# Reading a nanobody interface, mutant by mutant

The surface this nanobody covers combines a helix bearing leucines and charged side chains, strands carrying aspartates, and neighboring arginines and aromatic rings. It belongs to the target, 2-amino-4-hydroxy-6-hydroxymethyldihydropteridine diphosphokinase from Thiofilum.

Target sequence: MDENVERHLVYIGLGSNLGDSVTILRSALATLRSHSAIDTLRVSRLYRSKPIGPQNQPDYWNAVASFYTTLTPEVVLALLLAIEKQQGRERESSVRWGARTLDLDILLYEQCIMSTATLTIPHPYLTARAFVVYPLLDLDPKLVLPTGEALTNYLPSLQEQASTLEISAFTL

Starting nanobody: EVKLVESGGGLVQPGGSLRLSCAASGSTFLAKYMGWYRQTPGKQRDLVADILITGDPDYGDSVKGRFTISRDNTKNTVYLQMNSLKPEDTAVYYCYGRLPRFGDYWGQGTQVTVSS

Co-folded model of the target and the binder:
Amino acid sequence: MDENVERHLVYIGLGSNLGDSVTILRSALATLRSHSAIDTLRVSRLYRSKPIGPQNQPDYWNAVASFYTTLTPEVVLALLLAIEKQQGRERESSVRWGARTLDLDILLYEQCIMSTATLTIPHPYLTARAFVVYPLLDLDPKLVLPTGEALTNYLPSLQEQASTLEISAFTL
Amino acid sequence: EVKLVESGGGLVQPGGSLRLSCAASGSTFLAKYMGWYRQTPGKQRDLVADILITGDPDYGDSVKGRFTISRDNTKNTVYLQMNSLKPEDTAVYYCYGRLPRFGDYWGQGTQVTVSS
């Protein structure tokens, strides 16, 4: 550990709804775990949820991971996008040809509040989605947002979504 | 409510050009991916091109070198410059915006017809 380099706690969302999603998510986590700038990676339980958009697509498999890094938010974004690109596009789905099979998103970066042309932190839908909030609470049940609010304050508003959110038997 | 509004479709002769544009309204944040799919009757929608929020584009094999995608994040708008058009490019072109896991959005589609 470098004595003079500040490490930053980052939370990311992971999702997949096309291809062999559990394998895809495990591969993405393995890539993150092996990266020299990523330290102390932890992962939530794996959840399954119905898609929010058009209902004629497969269910999503969702998880959250946390790690420490010296990378800036923009460099973390670039790393996540590179991992998505390496995973490639779906060529076997009847839904649509060429779709991405892996979604990686920054949810939180320390106590940062920022919005640039390419990045919004905290993630804009973080508190509005059970498939984000519940996995975050797996990693830190007392998580406090940069606004000073406890994440658990949002649980009452998510009860309906939570009723359809399933915890998978698969581990990541 | 997010709404995608396409423009720029129409009829053009082989070898001609068209420029499609699509503006997203009703959102205070940018889609991670914006782009275009196209569909002919009886077939699934196929990727034409998409472009990441960072400006990194990707293209379907049949349009690479002929089409150019770009986006203006300040206007939440994506553009498709289509050059050297061929009859096989005839399709309905759908604007597409993706905020992964949170929502996928589609326009109503615009007809592009390449015919002499």

All structures and binding effects here are computed predictions, not laboratory measurements. Numbering runs sequentially along each chain, without an antibody scheme. Each mutant is compared with its parent, the best design so far. Mutated residues are the binder's, and the partners they touch are the target's.

## 1. Leu52Ser + Arg101Ile

Q: Leu52 in CDR2 rests on Leu81. Arg101 in CDR3 pairs with Asp105 and touches Gly13, Leu14, Gly15, Tyr60 and Phe131. What happens when both shrink?

A: The mutant ranks better and becomes the parent. Ser52 grazes Leu81, while Ile101 contacts Phe131 and hydrogen-bonds to Asp105 through its backbone. A compact hydrophobic residue may suit this site, though either mutation could be responsible.

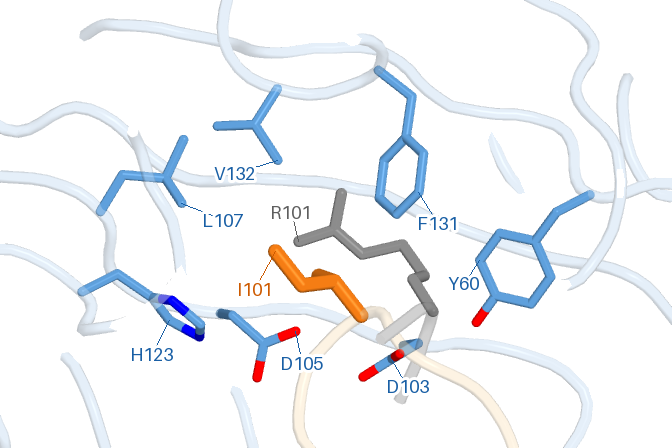
Arg101Ile, with the old side chain gray, the new one orange, and target residues including Asp105 and Phe131 blue. The close-ups each come from a single predicted structure, whose polar contacts are dashed; some don't hold up in repeat predictions, and the text doesn't count them.

## 2. Lys32Asp + Pro100Phe + Phe102Pro

Q: Lys32 in CDR1 forms salt bridges with Glu84, Asp103 and Asp105. In CDR3, Pro100 touches Asp105 and His123, and Phe102 meets Tyr125, Arg129 and Phe131. How does a charge reversal plus a swap fare?

A: Predicted affinity is far lower, and no reliable binding pose emerges. Placing aspartate among three acids plausibly causes repulsion, although moving the proline could also distort CDR3.

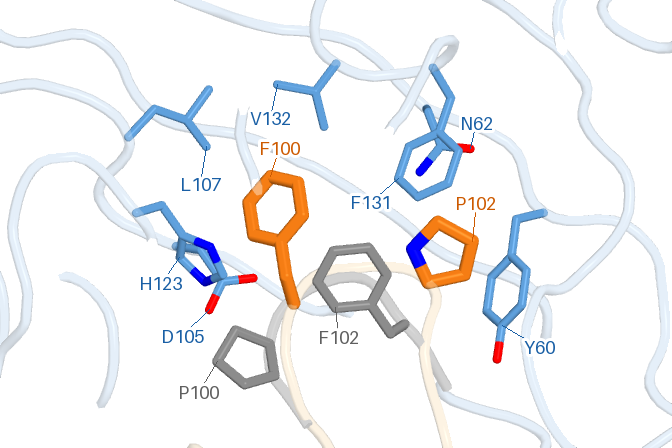
Phe102Pro and Pro100Phe near target Asp105, His123 and Phe131.

## 3. Leu30Met + Lys32Arg + Ile101Tyr

Q: Leu30 in CDR1 brushes Ala117, Lys32 bridges three acids, and Ile101 contacts Asp105 and Phe131. What do longer side chains bring?

A: This mutant scores below the parent. Met30 still brushes Ala117, Arg32 misses Asp103, and Tyr101 reaches Ile52 and Tyr60. The binder's framework loses contacts with target Trp97, perhaps because the added bulk changes the fit.

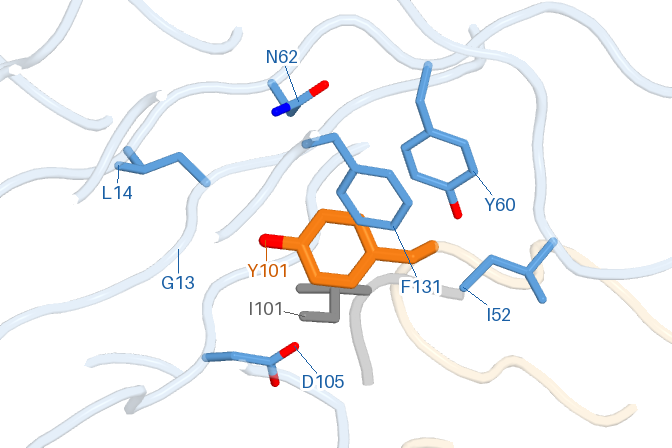
Ile101Tyr beside target Ile52, Tyr60 and Phe131.

## 4. Thr54Ile

Q: Thr54 in CDR2 lies against Leu77, Leu81 and Thr118. Does a more hydrophobic residue matter?

A: The ranking is essentially unchanged, and the parent stays. Ile54 keeps the same partners, suggesting that threonine already covers this patch adequately.

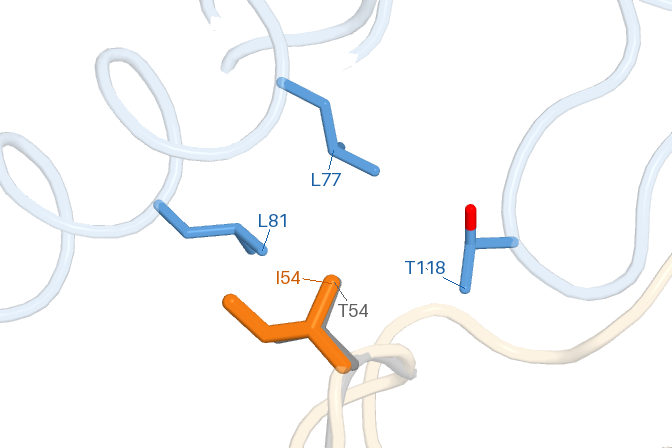
Thr54Ile against target Leu77, Leu81 and Thr118.

## 5. Phe29Tyr

Q: Phe29 in CDR1 sits on Pro124 and Tyr125. What does adding a hydroxyl do?

A: Predicted affinity stays level, so Phe29 remains. Tyr29 makes the same contacts, which probably depend on the ring.

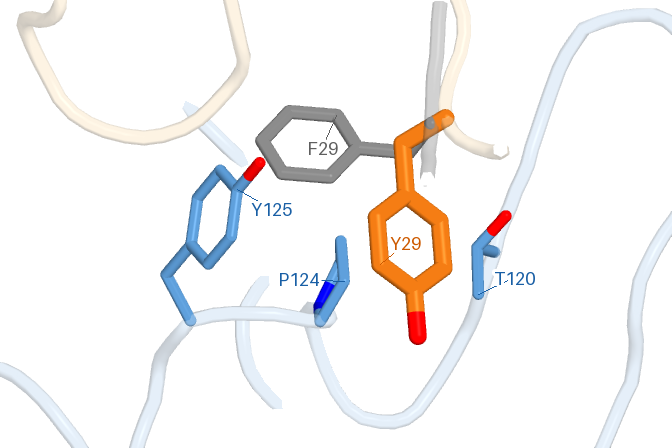
Phe29Tyr beside target Thr120, Pro124 and Tyr125.

## 6. Tyr33Arg + Asp50Glu + Asp56Leu

Q: Tyr33 in CDR1 hydrogen-bonds to Glu84 and touches Arg100. In CDR2, Asp50 pairs with Arg89 and Arg100, and Asp56 with Lys85. How does this network respond?

A: The combination is computed to be strongly unfavorable, leaving the pose uncertain. Adding a positive charge and removing a negative one likely suits this basic patch poorly.

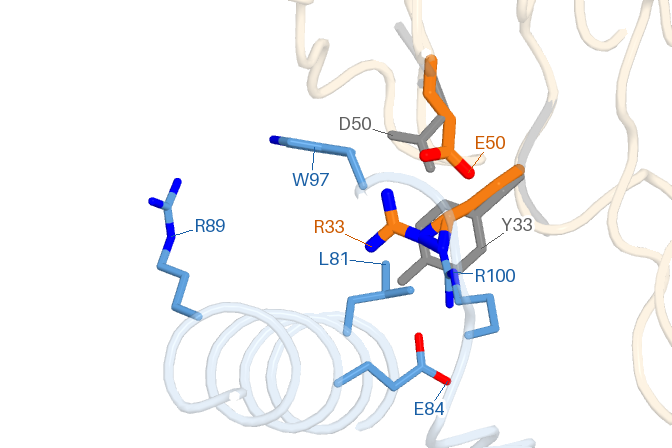
Tyr33Arg and Asp50Glu among target Glu84, Arg89 and Arg100.

## 7. Arg98Trp

Q: Arg98 in CDR3 hydrogen-bonds to the backbone of Arg100 but lies near the like charge of Arg96. How does a neutral aromatic compare?

A: It is predicted to weaken binding greatly. Trp98 contacts Ala99, Arg100 and Asp103, but binder Arg45 and Leu47 lose their backbone hydrogen bonds with target Trp97. The broad ring may pry the framework away.

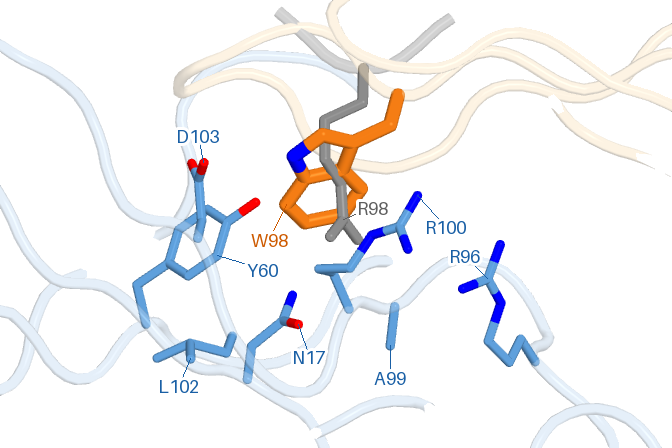
Arg98Trp near target Arg96, Ala99, Arg100 and Asp103.

## 8. Asp56Pro + Phe102Ser

Q: Asp56 pairs with Lys85, while Phe102 nestles against Tyr125, Arg129 and Phe131. What follows from proline and serine here?

A: The mutant ranks far worse. Pro56 has no lasting contact, and Ser102 only skims Tyr125 and Arg129. The missing salt bridge, the reduced packing or both could explain the drop.

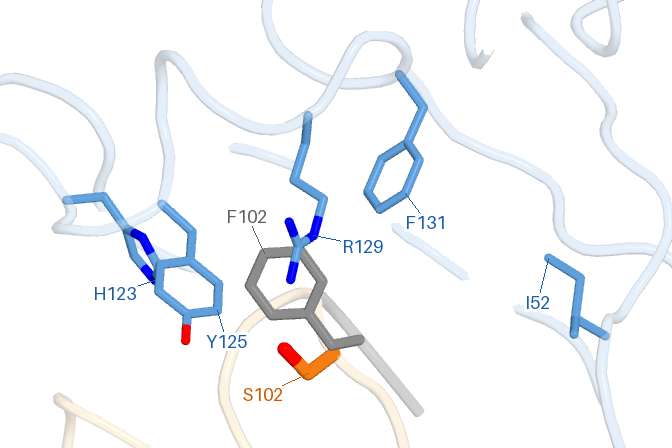
Phe102Ser beside target Tyr125, Arg129 and Phe131.

## 9. Leu30Ser + Ile53Val + Leu99Asp

Q: Leu30 grazes Ala117, Ile53 in CDR2 rests on Thr118, and Leu99 in CDR3 has no stable partner. What comes of trimming these hydrophobic residues?

A: Predicted affinity is higher, and all three mutations carry forward. Ser30 brushes Pro124, Val53 retains Thr118, and Asp99 hydrogen-bonds to His123. That bond may help, but its contribution is not isolated.

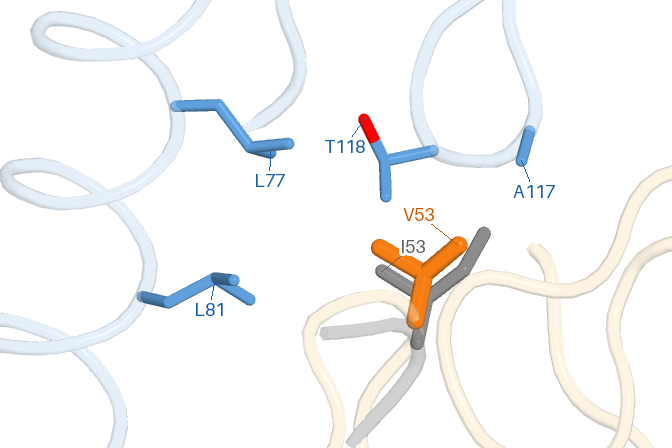
Ile53Val near target Ala117 and Thr118.

## 10. Tyr59Asp + Ile101Glu

Q: Tyr59 in CDR2 makes no persistent contact, and Ile101 now lies against His123, Tyr125, Arg129 and Val132. How do two acids fare?

A: They score far below the parent. Asp59 stays unengaged and Glu101 pairs with Arg129, but the pose shifts, separating binder Asn73 from Ala117 and breaking binder Asp99's bond to His123. The new salt bridge apparently cannot compensate.

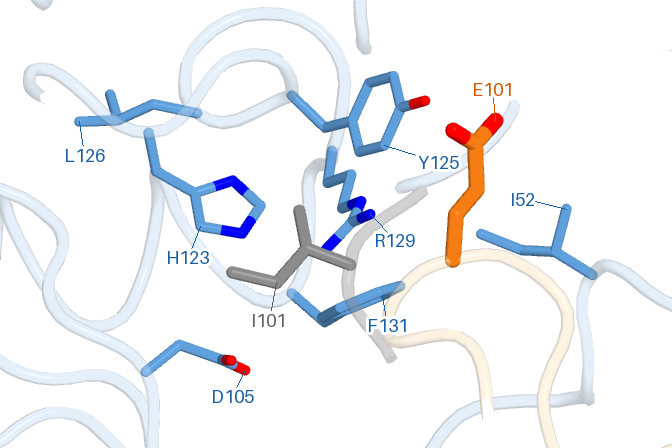
Ile101Glu near target His123, Tyr125 and Arg129.

## 11. Pro100Gly

Q: Pro100 presses against Asp103 and Asp105. What happens without its ring?

A: The mutation is predicted to strengthen binding, giving a new parent. Gly100 makes little contact, but binder Ile101 moves from His123 and Tyr125 onto Gly13 and Leu14, and binder Tyr33 gains Leu81. A freer backbone probably lets CDR3 settle differently.

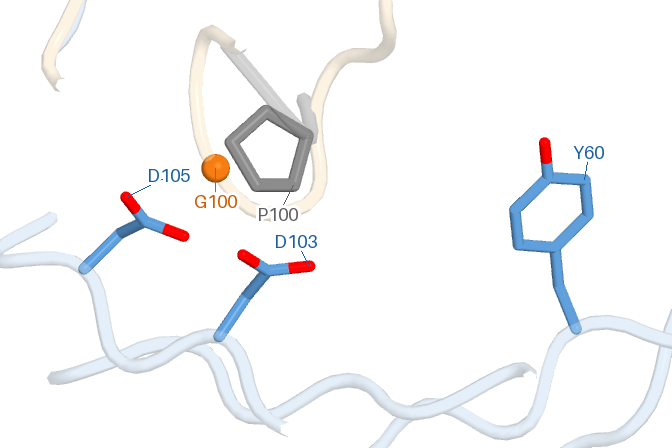
Pro100Gly beside target Tyr60, Asp103 and Asp105.

## 12. Tyr33Trp + Val53Ser + Asp58Trp

Q: Tyr33 touches Leu81, Glu84 and Arg100, Val53 meets Thr118, and Asp58 in CDR2 pairs with Arg89. What do two tryptophans and a serine change?

A: The mutant ranks much worse. Trp33 keeps the Glu84 hydrogen bond and Ser53 keeps Thr118, but Trp58 merely grazes Arg91 and Glu92. Contacts with target Pro124 and Trp97 are lost elsewhere, suggesting that the bulk unsettles the interface.

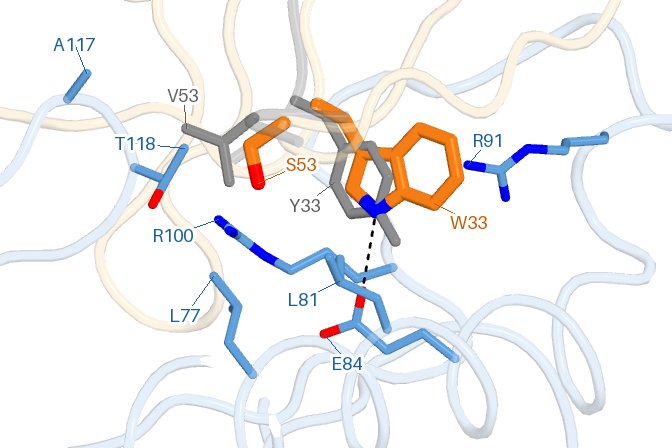
Tyr33Trp and Val53Ser near target Leu81, Glu84 and Thr118.

## 13. Ile101Val

Q: Ile101 contacts Gly13, Leu14, Asp103, Asp105 and Phe131. Does one carbon make a difference?

A: The mutant scores about level with the parent, which stays. Val101 retains Leu14, Phe131 and the backbone hydrogen bond to Asp105, which seem sufficient.

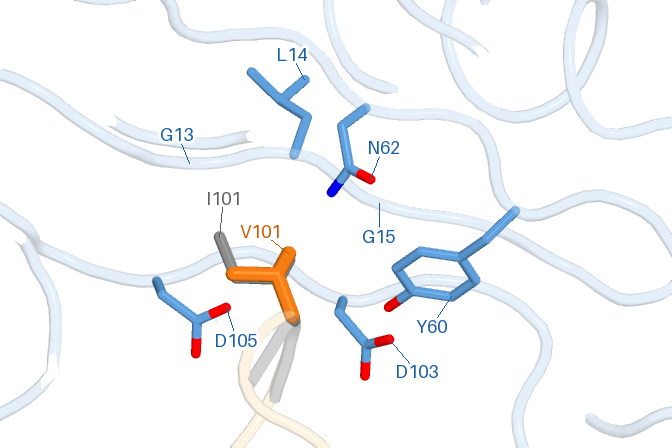
Ile101Val near target Gly13, Leu14 and Asp105.

## 14. Asp56Arg + Arg98Trp + Asp99Leu

Q: Asp56 pairs with Lys85, Arg98 now bridges to Asp103 while holding Arg100, and Asp99 bonds to His123. What does replacing these charged residues do?

A: The change is computed to be unfavorable. Arg56 faces the like charge of Lys85, Trp98 hydrogen-bonds to Asp103, and Leu99 touches Tyr125. Repulsion and lost framework packing on target Arg96 and Trp97 may both contribute.

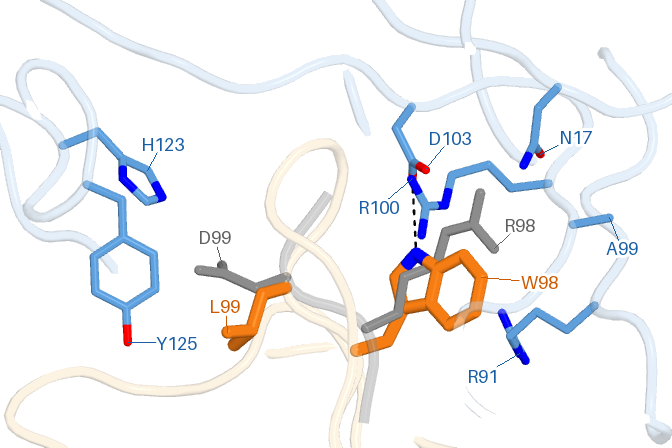
Arg98Trp and Asp99Leu among target Arg100, Asp103, His123 and Tyr125.

## 15. Arg98Tyr

Q: Arg98 engages Arg100 and Asp103, close to Arg96. How does tyrosine serve there?

A: Predicted affinity is lower. Tyr98 trades the Asp103 salt bridge for a hydrogen bond, and framework contacts with target Trp97 and Arg89 are lost. Aromatic residues here seem to disturb the neighboring framework's fit.

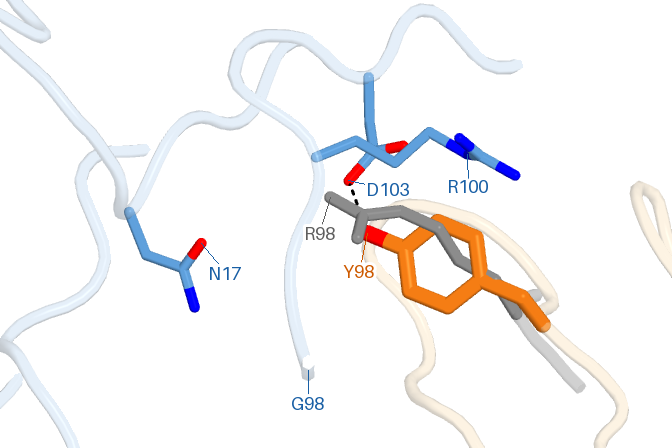
Arg98Tyr beside target Arg100 and Asp103.

## 16. Asp58Tyr + Asp99Tyr

Q: Asp58 pairs with Arg89, and Asp99 bonds to His123. What if both become tyrosine?

A: The change is computed to be roughly neutral and is not kept. Tyr58 lies against Arg89 and hydrogen-bonds to Arg91, while Tyr99 finds no stable partner. Either both acids are dispensable, or gains offset losses.

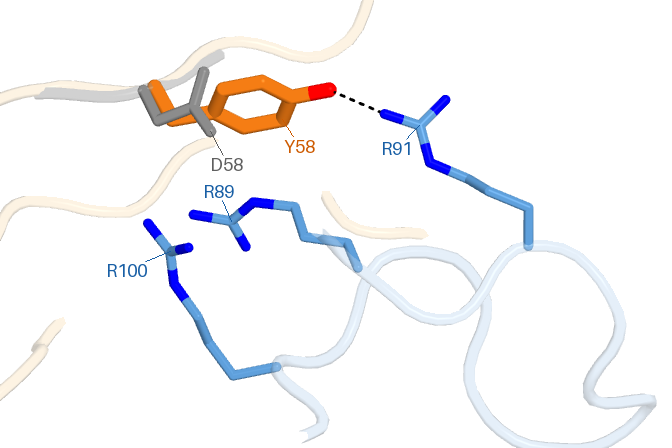
Asp58Tyr among target Arg89, Arg91 and Arg100.

## 17. Thr54Ser

Q: Thr54 now rests on Leu77 and Leu81. What does removing its methyl group do?

A: The mutant ranks about the same, so the parent stands. Ser54 only brushes Leu81, implying that this packing contributes little.

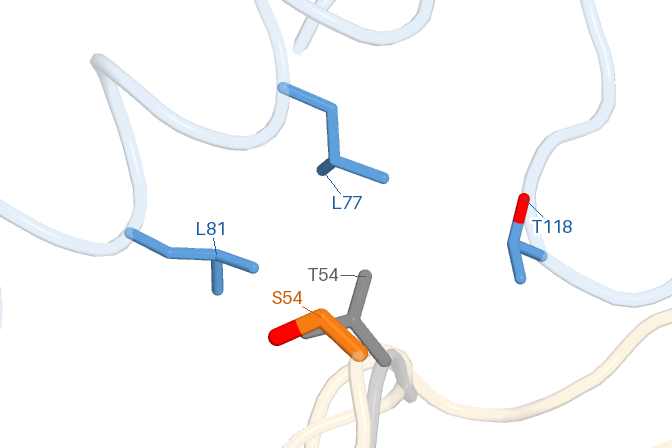
Thr54Ser near target Leu77, Leu81 and Thr118.

## What the predictions favor

The best design is mutant 11, which ranks far better than the start and carries Leu30Ser + Leu52Ser + Ile53Val + Leu99Asp + Pro100Gly + Arg101Ile.

Its sequence: EVKLVESGGGLVQPGGSLRLSCAASGSTFSAKYMGWYRQTPGKQRDLVADISVTGDPDYGDSVKGRFTISRDNTKNTVYLQMNSLKPEDTAVYYCYGRDGIFGDYWGQGTQVTVSS

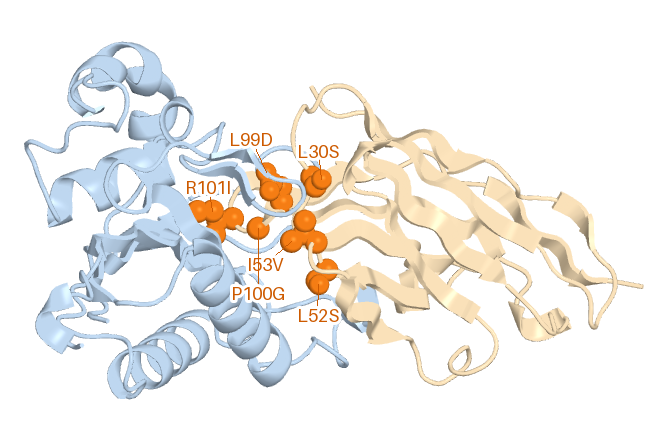
The final complex, with the target pale blue, the binder pale orange, and side chains that differ from the start as orange spheres.

In the binder's CDR3, single mutations favor arginine over aromatics at 98, glycine over proline at 100, and isoleucine or valine about equally at 101. Phe102 supplies packing around target Tyr125 and Arg129.

Evidence from combined mutations, which is less certain, favors keeping that phenylalanine along with matched polar partners: binder Lys32 and Tyr33 facing target Glu84, and binder Asp50 and Asp56 facing target Arg89, Arg100 and Lys85. Binder position 29 accepts phenylalanine or tyrosine, and 54 accepts threonine, serine or isoleucine.

The predictions argue against reversing those charges, against tyrosine or charged residues at 101, and against bulky substitutions that loosen binder Gln44, Arg45 and Leu47 from target Trp97, even when they make new contacts of their own.